User: The target is a DM13 domain-containing protein from Cyanobacteriota.

Target sequence: MGAFSGTNDHTTSGNVGVAIIAGVGGDLAFQNFTTDAEGELNGYLTINGDLSKQTVDLGPLPAVEGSFNVSFPGDTDISLFDTVVVATGETGVGAARVP

Starting minibinder: DELDEILQKIANFIIKQVGIMPEDSKKFAERFKKAVSDWLKKGKTVVIKSGYVVLRISPNEDLKKLRKKADDWMAEVAKNPSSIYIYPV

In silico complex, binder last:
Amino acid sequence: MGAFSGTNDHTTSGNVGVAIIAGVGGDLAFQNFTTDAEGELNGYLTINGDLSKQTVDLGPLPAVEGSFNVSFPGDTDISLFDTVVVATGETGVGAARVP
Amino acid sequence: DELDEILQKIANFIIKQVGIMPEDSKKFAERFKKAVSDWLKKGKTVVIKSGYVVLRISPNEDLKKLRKKADDWMAEVAKNPSSIYIYPV
Repeated sequence: MGAFSGTNDHTTSGNVGVAIIAGVGGDLAFQNFTTDAEGELNGYLTINGDLSKQTVDLGPLPAVEGSFNVSFPGDTDISLFDTVVVATGETGVGAARVP
Repeated sequence: DELDEILQKIANFIIKQVGIMPEDSKKFAERFKKAVSDWLKKGKTVVIKSGYVVLRISPNEDLKKLRKKADDWMAEVAKNPSSIYIYPV
């Protein structure tokens, strides 16, 4: 389970757990997520937290705080990605490593 | 049957370990058991990995041995939580 740290001068906290069934689907489970960022939040799977490289766009998060799940389809090759990033617009506000 | 019971026990552990919300738990468990069962029927070995801790489920494996391996795997994973990967080999 990965712990969020804030990025780009934002304060972000919470945890995220990951379960992947190859070729079937994956789930990200956010726990006690909170951030000082305002507005709509989007999730990304990234390489080392880098939004400028290859990413998986998880779409808008279903909530901006608390505990919730994000599912993604099994046709996504997630073996390259090690870090979940939450962003507002194109600016990351939190990152959690998910090795 | 006994395999379903073992797989359900593993699914419940993963749900708790990952933090999957109650409203998503049944769907995860059903997808997990179906995927594992389908792979085993095709003669594939299923690997469930968390960090360095690996559970291997062979086709036609003795279910008493599997239950013990699963219990041991869950106990070890609980000490050092990590992402859970499930795949066939």

Advisor: None of these binders has been made or tested, so all structures and binding effects are predictions.

User: What does F28L do to the binder?

Advisor: The mutant ranks worse. Phe28, in the binder's second helix, rests against target Ala19 and Ile21, whereas leucine only grazes target Asp27. The smaller side chain probably cannot reach that hydrophobic patch.

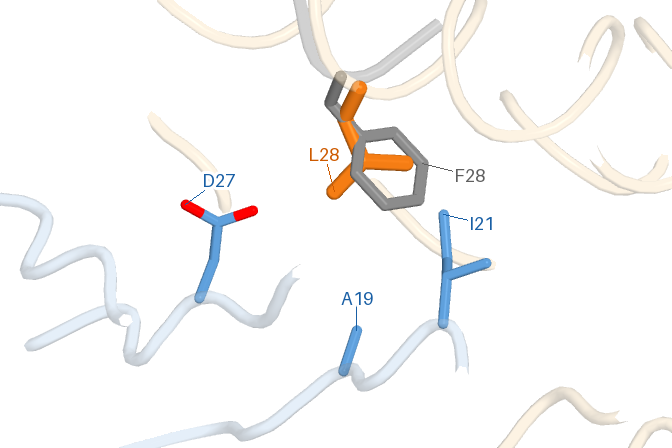
F28L beside target Ala19, Ile21 and Asp27, with the old side chain gray, the new one orange and target residues blue. The close-ups each come from a single predicted structure, whose polar contacts are dashed; the text follows the consensus of the predictions, so the two can differ.

User: And I14M, in the first helix?

Advisor: Predicted affinity is essentially unchanged. Ile14 only brushes target Ala19, and methionine finds no lasting partner, so little seems to be at stake. The starting design remains the baseline.

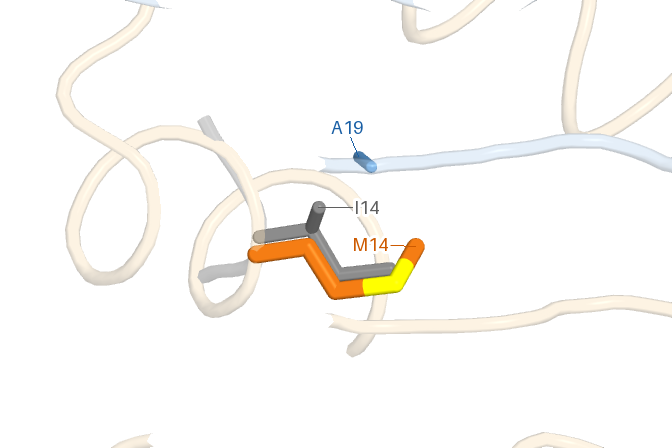
I14M with target Ala19.

User: How does Y85I fare?

Advisor: The modelled interaction gets stronger, and this mutant becomes the baseline. Tyr85, on the binder's third strand, lies against target Ile20. Isoleucine keeps that contact and adds target Ile78. A branched aliphatic side chain suits a strand and plausibly fits better between these nonpolar neighbors.

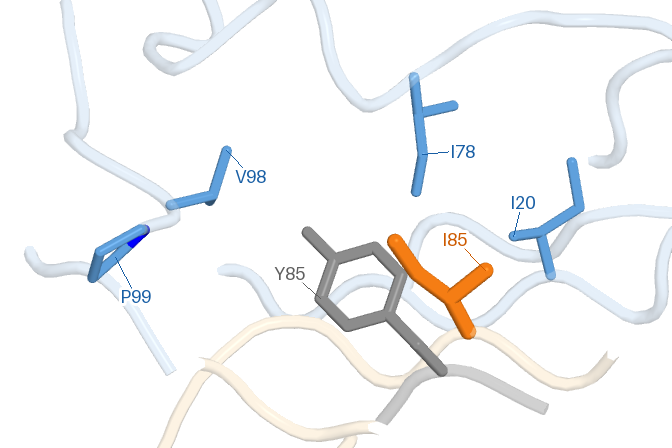
Y85I among target Ile20, Ile78, Val98 and Pro99.

User: What about V18L+D24P+F28Y?

Advisor: Predicted affinity falls sharply. Binder Leu18 still meets target Gly17, Val18 and Ala19, and Tyr28 still meets target Ile21. Pro24, however, hardly reaches target Asn69, which Asp24 sat against, and binder Arg31 leaves target Val24. Proline may disturb the second helix, but no single edit can be blamed.

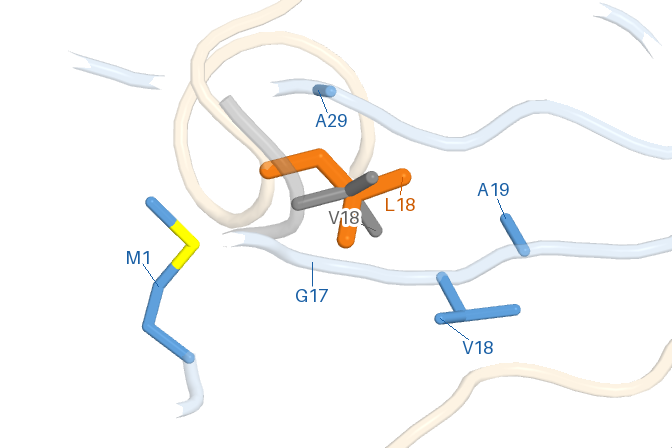
V18L near target Met1, Gly17, Val18, Ala19 and Ala29.

User: What happens with I20L+D24Q+F28D?

Advisor: The combination is computed to be unfavorable. Loop residue Leu20 settles more closely against target Asp27 and Ala29, but Gln24 only skims target Asn69. Asp28 gives up the ring's contact with target Ile21 and puts a negative charge near target Asp27. Repulsion is a likely contributor, though it is not isolated here.

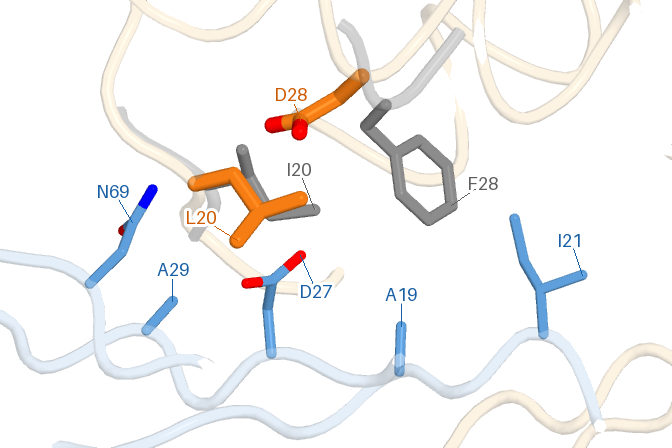
I20L and F28D with target Ala19, Ile21, Asp27, Ala29 and Asn69.

User: Does K16N matter?

Advisor: It ranks about level with the baseline, which stays. Neither lysine nor asparagine at this first-helix position keeps any contact with the target, which likely explains the indifference.

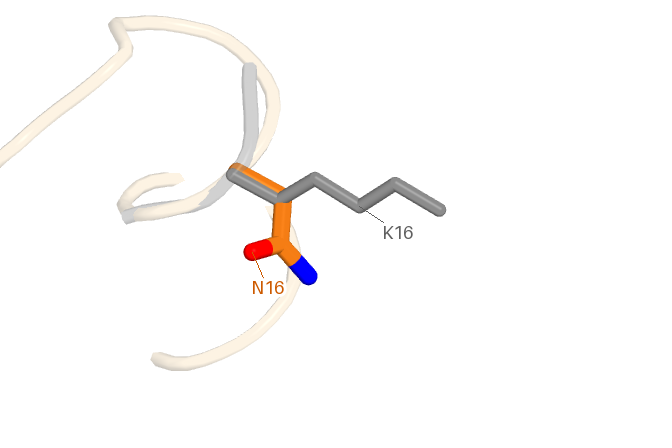
K16N, with no target residue near enough to draw.

User: And K9N+D24E+S83M?

Advisor: Predicted affinity rises, and these edits join Y85I in the baseline. Binder position 9 stays out of the interface, and Glu24 sits against target Asn69 as aspartate did. In the loop before the third strand, Met83 trades serine's hydrogen bond to the backbone of target Val98 for nonpolar contact with target Val18, Ile78 and Val98, keeping the backbone bond to target Pro99. Binder Met21 also gains a backbone hydrogen bond to target Asn69. Covering the hydrophobic patch is an appealing explanation, but the gain belongs to the whole set.

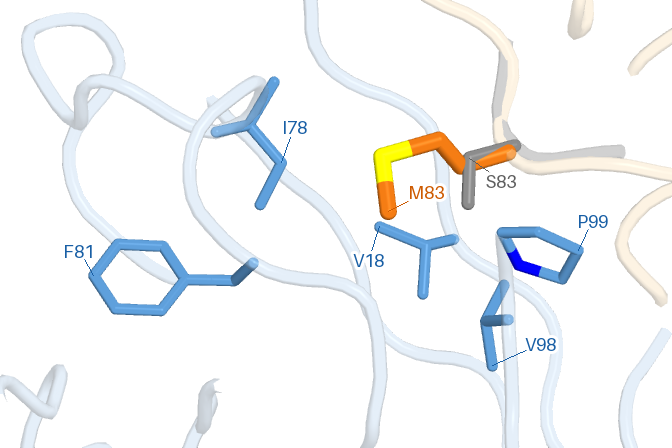
S83M among target Val18, Ile78, Phe81, Val98 and Pro99.

User: What does E24I do?

Advisor: The modelled interaction gets much weaker. Isoleucine still touches target Asn69, so the local contact does not explain it. Farther away, binder Met83 loses target Ile78 and binder Ile85 loses target Ile20, hinting that the binder shifts.

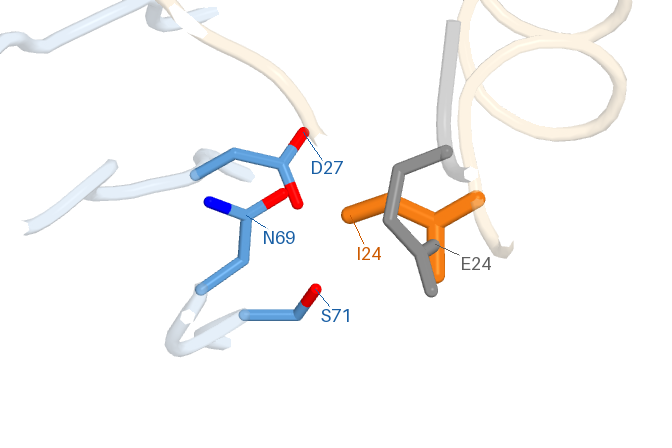
E24I near target Asp27, Asn69 and Ser71.

User: How about F32E+A35V+Y87Q?

Advisor: This mutant ranks worse. In the second helix, Val35 makes fuller contact with target Ile21 and Val24 than alanine did. Glu32 and Gln87 only graze target Ile21 and Ala22, respectively, like the rings they replace. Binder Phe28 loses target Ile21, so the edits may together unsettle the helix.

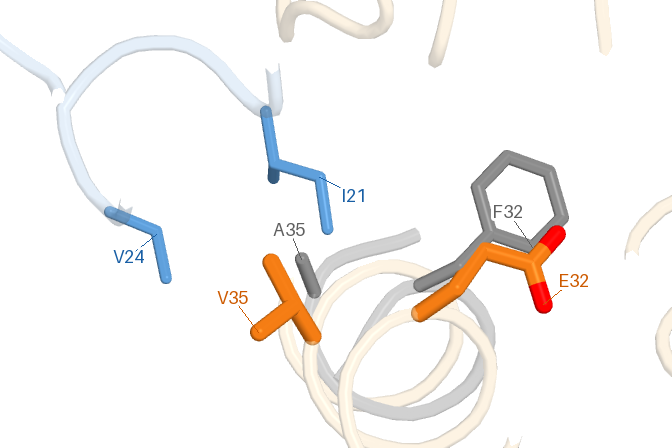
A35V and F32E beside target Ile21 and Val24.

User: What is the result of I84K?

Advisor: It is computed to be strongly unfavorable. Binder Ile84 pairs with target Val18 and Ile20 through backbone hydrogen bonds. Lys84 loses that pairing, instead touching target Val18, Ile78 and Pro99 and bonding to the Ile78 backbone, while binder Met83 loses target Val18 and Ile78. Lysine apparently pulls the strand out of place and intrudes on methionine's patch.

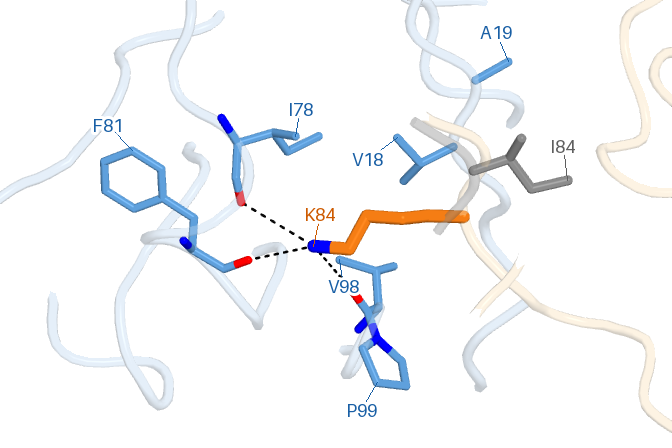
I84K with target Val18, Ala19, Ile78, Phe81, Val98 and Pro99.

User: And E24W+M83N+I84V?

Advisor: Predicted affinity falls steeply. Binder Val84 preserves the strand pairing, and Trp24 still meets target Asn69. Asn83 touches target Val18 and Pro99 and bonds to the latter's backbone, but lacks methionine's contacts with target Ile78 and Val98. A short polar side chain probably covers that patch poorly, although the other edits could also contribute.

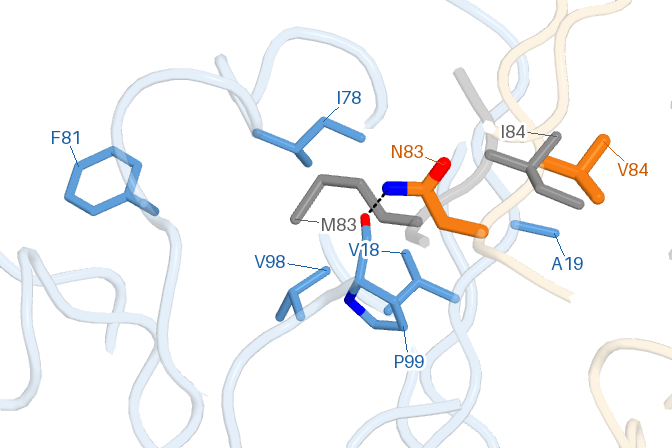
M83N and I84V with target Val18, Ala19, Ile78, Phe81, Val98 and Pro99.

User: What about S82G?

Advisor: The modelled interaction gets weaker. Ser82, in the binder loop, hydrogen-bonds to the backbone of target Pro99, while glycine only brushes target Met1 and Pro99. Losing the hydroxyl and loosening the loop could both cost something.

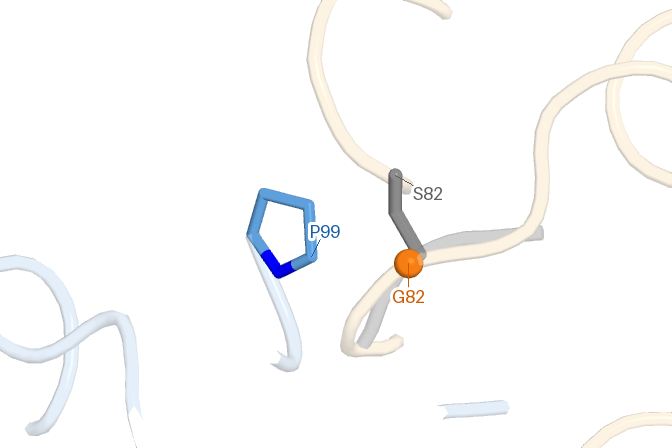
S82G beside target Pro99.

User: How does Q17V+R31Q+I86L turn out?

Advisor: It ranks far below the baseline. The edited residues keep their partners: Val17 grazes target Met1, Gln31 meets target Val24, and Leu86 retains backbone bonds to target Ile20 and Ala22 and contact with Ile21. Elsewhere, binder Trp39 loses target Ile21 and binder Ile85 loses target Ile20. The fit seems to shift, but the cause cannot be assigned to one edit.

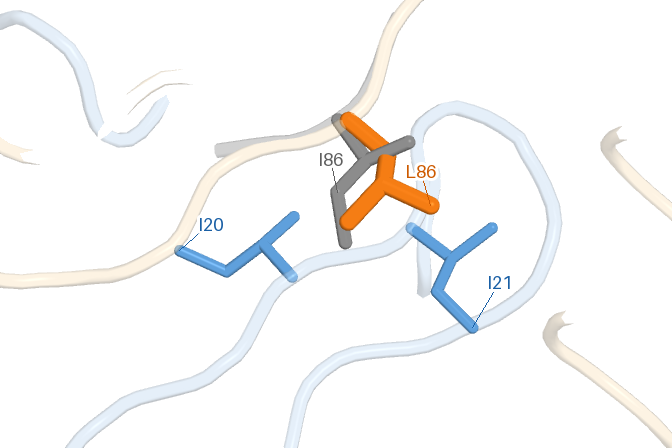
I86L with target Ile20 and Ile21.

User: And I86T by itself?

Advisor: Predicted affinity falls by a wide margin. Threonine keeps the backbone bonds to target Ile20 and Ala22 but loses the contact with target Ile21. Binder Met83 and Ile85 both leave target Ile78, and Met83 loses its bond to target Pro99. Strand pairing alone appears insufficient without isoleucine's nonpolar bulk.

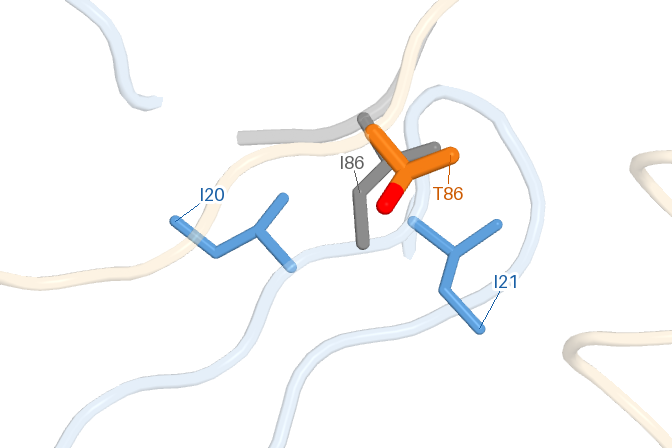
I86T with target Ile20 and Ile21.

User: What does F32T do?

Advisor: The edit is computed to be unfavorable, even though Thr32 contacts target Ile21 more fully than phenylalanine did. Binder Phe28 moves from target Ile21 to Ala19. It also left Ile21 in the mutant containing F32E, so Phe32 may help position its neighbor.

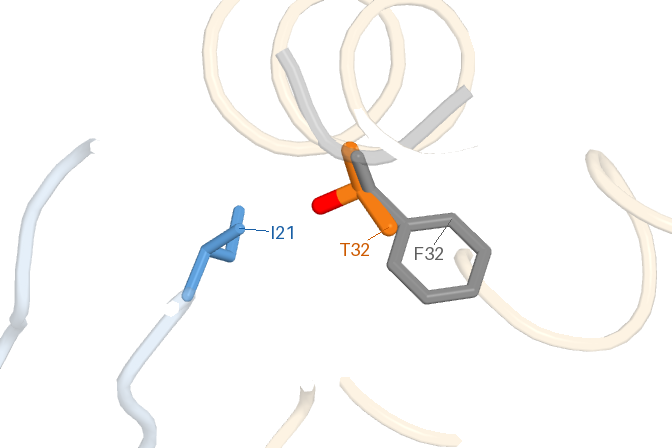
F32T beside target Ile21.

User: And V18R?

Advisor: The modelled interaction becomes far weaker. Binder Val18, in the first helix, nestles against target Gly17, Val18 and Ala19. Arginine loses Gly17, and binder Met83 slides from target Val98 toward Pro99. A long, charged side chain probably suits this flat, nonpolar spot poorly.

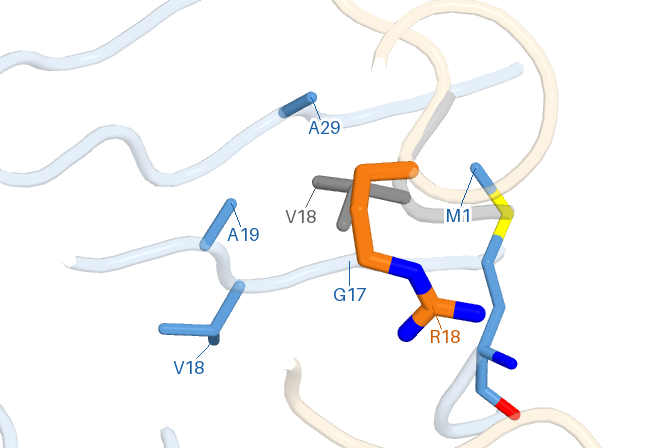
V18R near target Met1, Gly17, Val18, Ala19 and Ala29.

User: Which design is best overall?

Advisor: The baseline carrying K9N+D24E+S83M+Y85I. It ranks far better than the start, and its interface is predicted with confidence.

Final sequence: DELDEILQNIANFIIKQVGIMPEESKKFAERFKKAVSDWLKKGKTVVIKSGYVVLRISPNEDLKKLRKKADDWMAEVAKNPSMIIIYPV

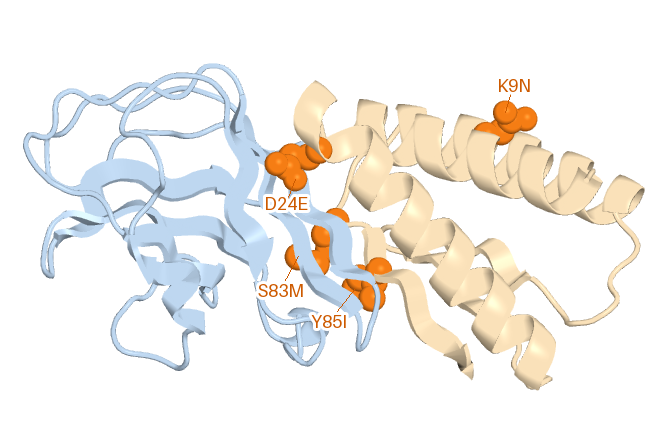
The final complex, with the target pale blue, the binder pale orange and side chains that differ from the start as orange spheres.

User: What does this target want from a binder?

Advisor: The predictions favor a strand paired with the target's Val18 to Ala22 stretch through binder Ile84 and Ile86, with hydrophobic side chains around it. Binder Ile86, Phe28 and Trp39 cover target Ile21, and Ile85 spans target Ile20 and Ile78. Binder Met83 reaches target Val18, Ile78 and Val98, though it was introduced with other edits.

They also favor compact Val18 in the binder's first helix, Ser82 bonding to target Pro99, and Phe32 beside Phe28. Acidic residues at binder position 24 appear in the best-ranked designs, next to target Asn69. The binder's Gly19 and Met21 add backbone hydrogen bonds to target Gln31 and Asn69, and its Arg31 lies against target Val24.

On the binder, the predictions argue against long positive side chains at 18 or 84, threonine at 32 or 86, isoleucine at 24, glycine at 82 and replacing the ring at 28 with leucine or, less certainly, an acid. Positions 14 and 16 tolerate the edits tried.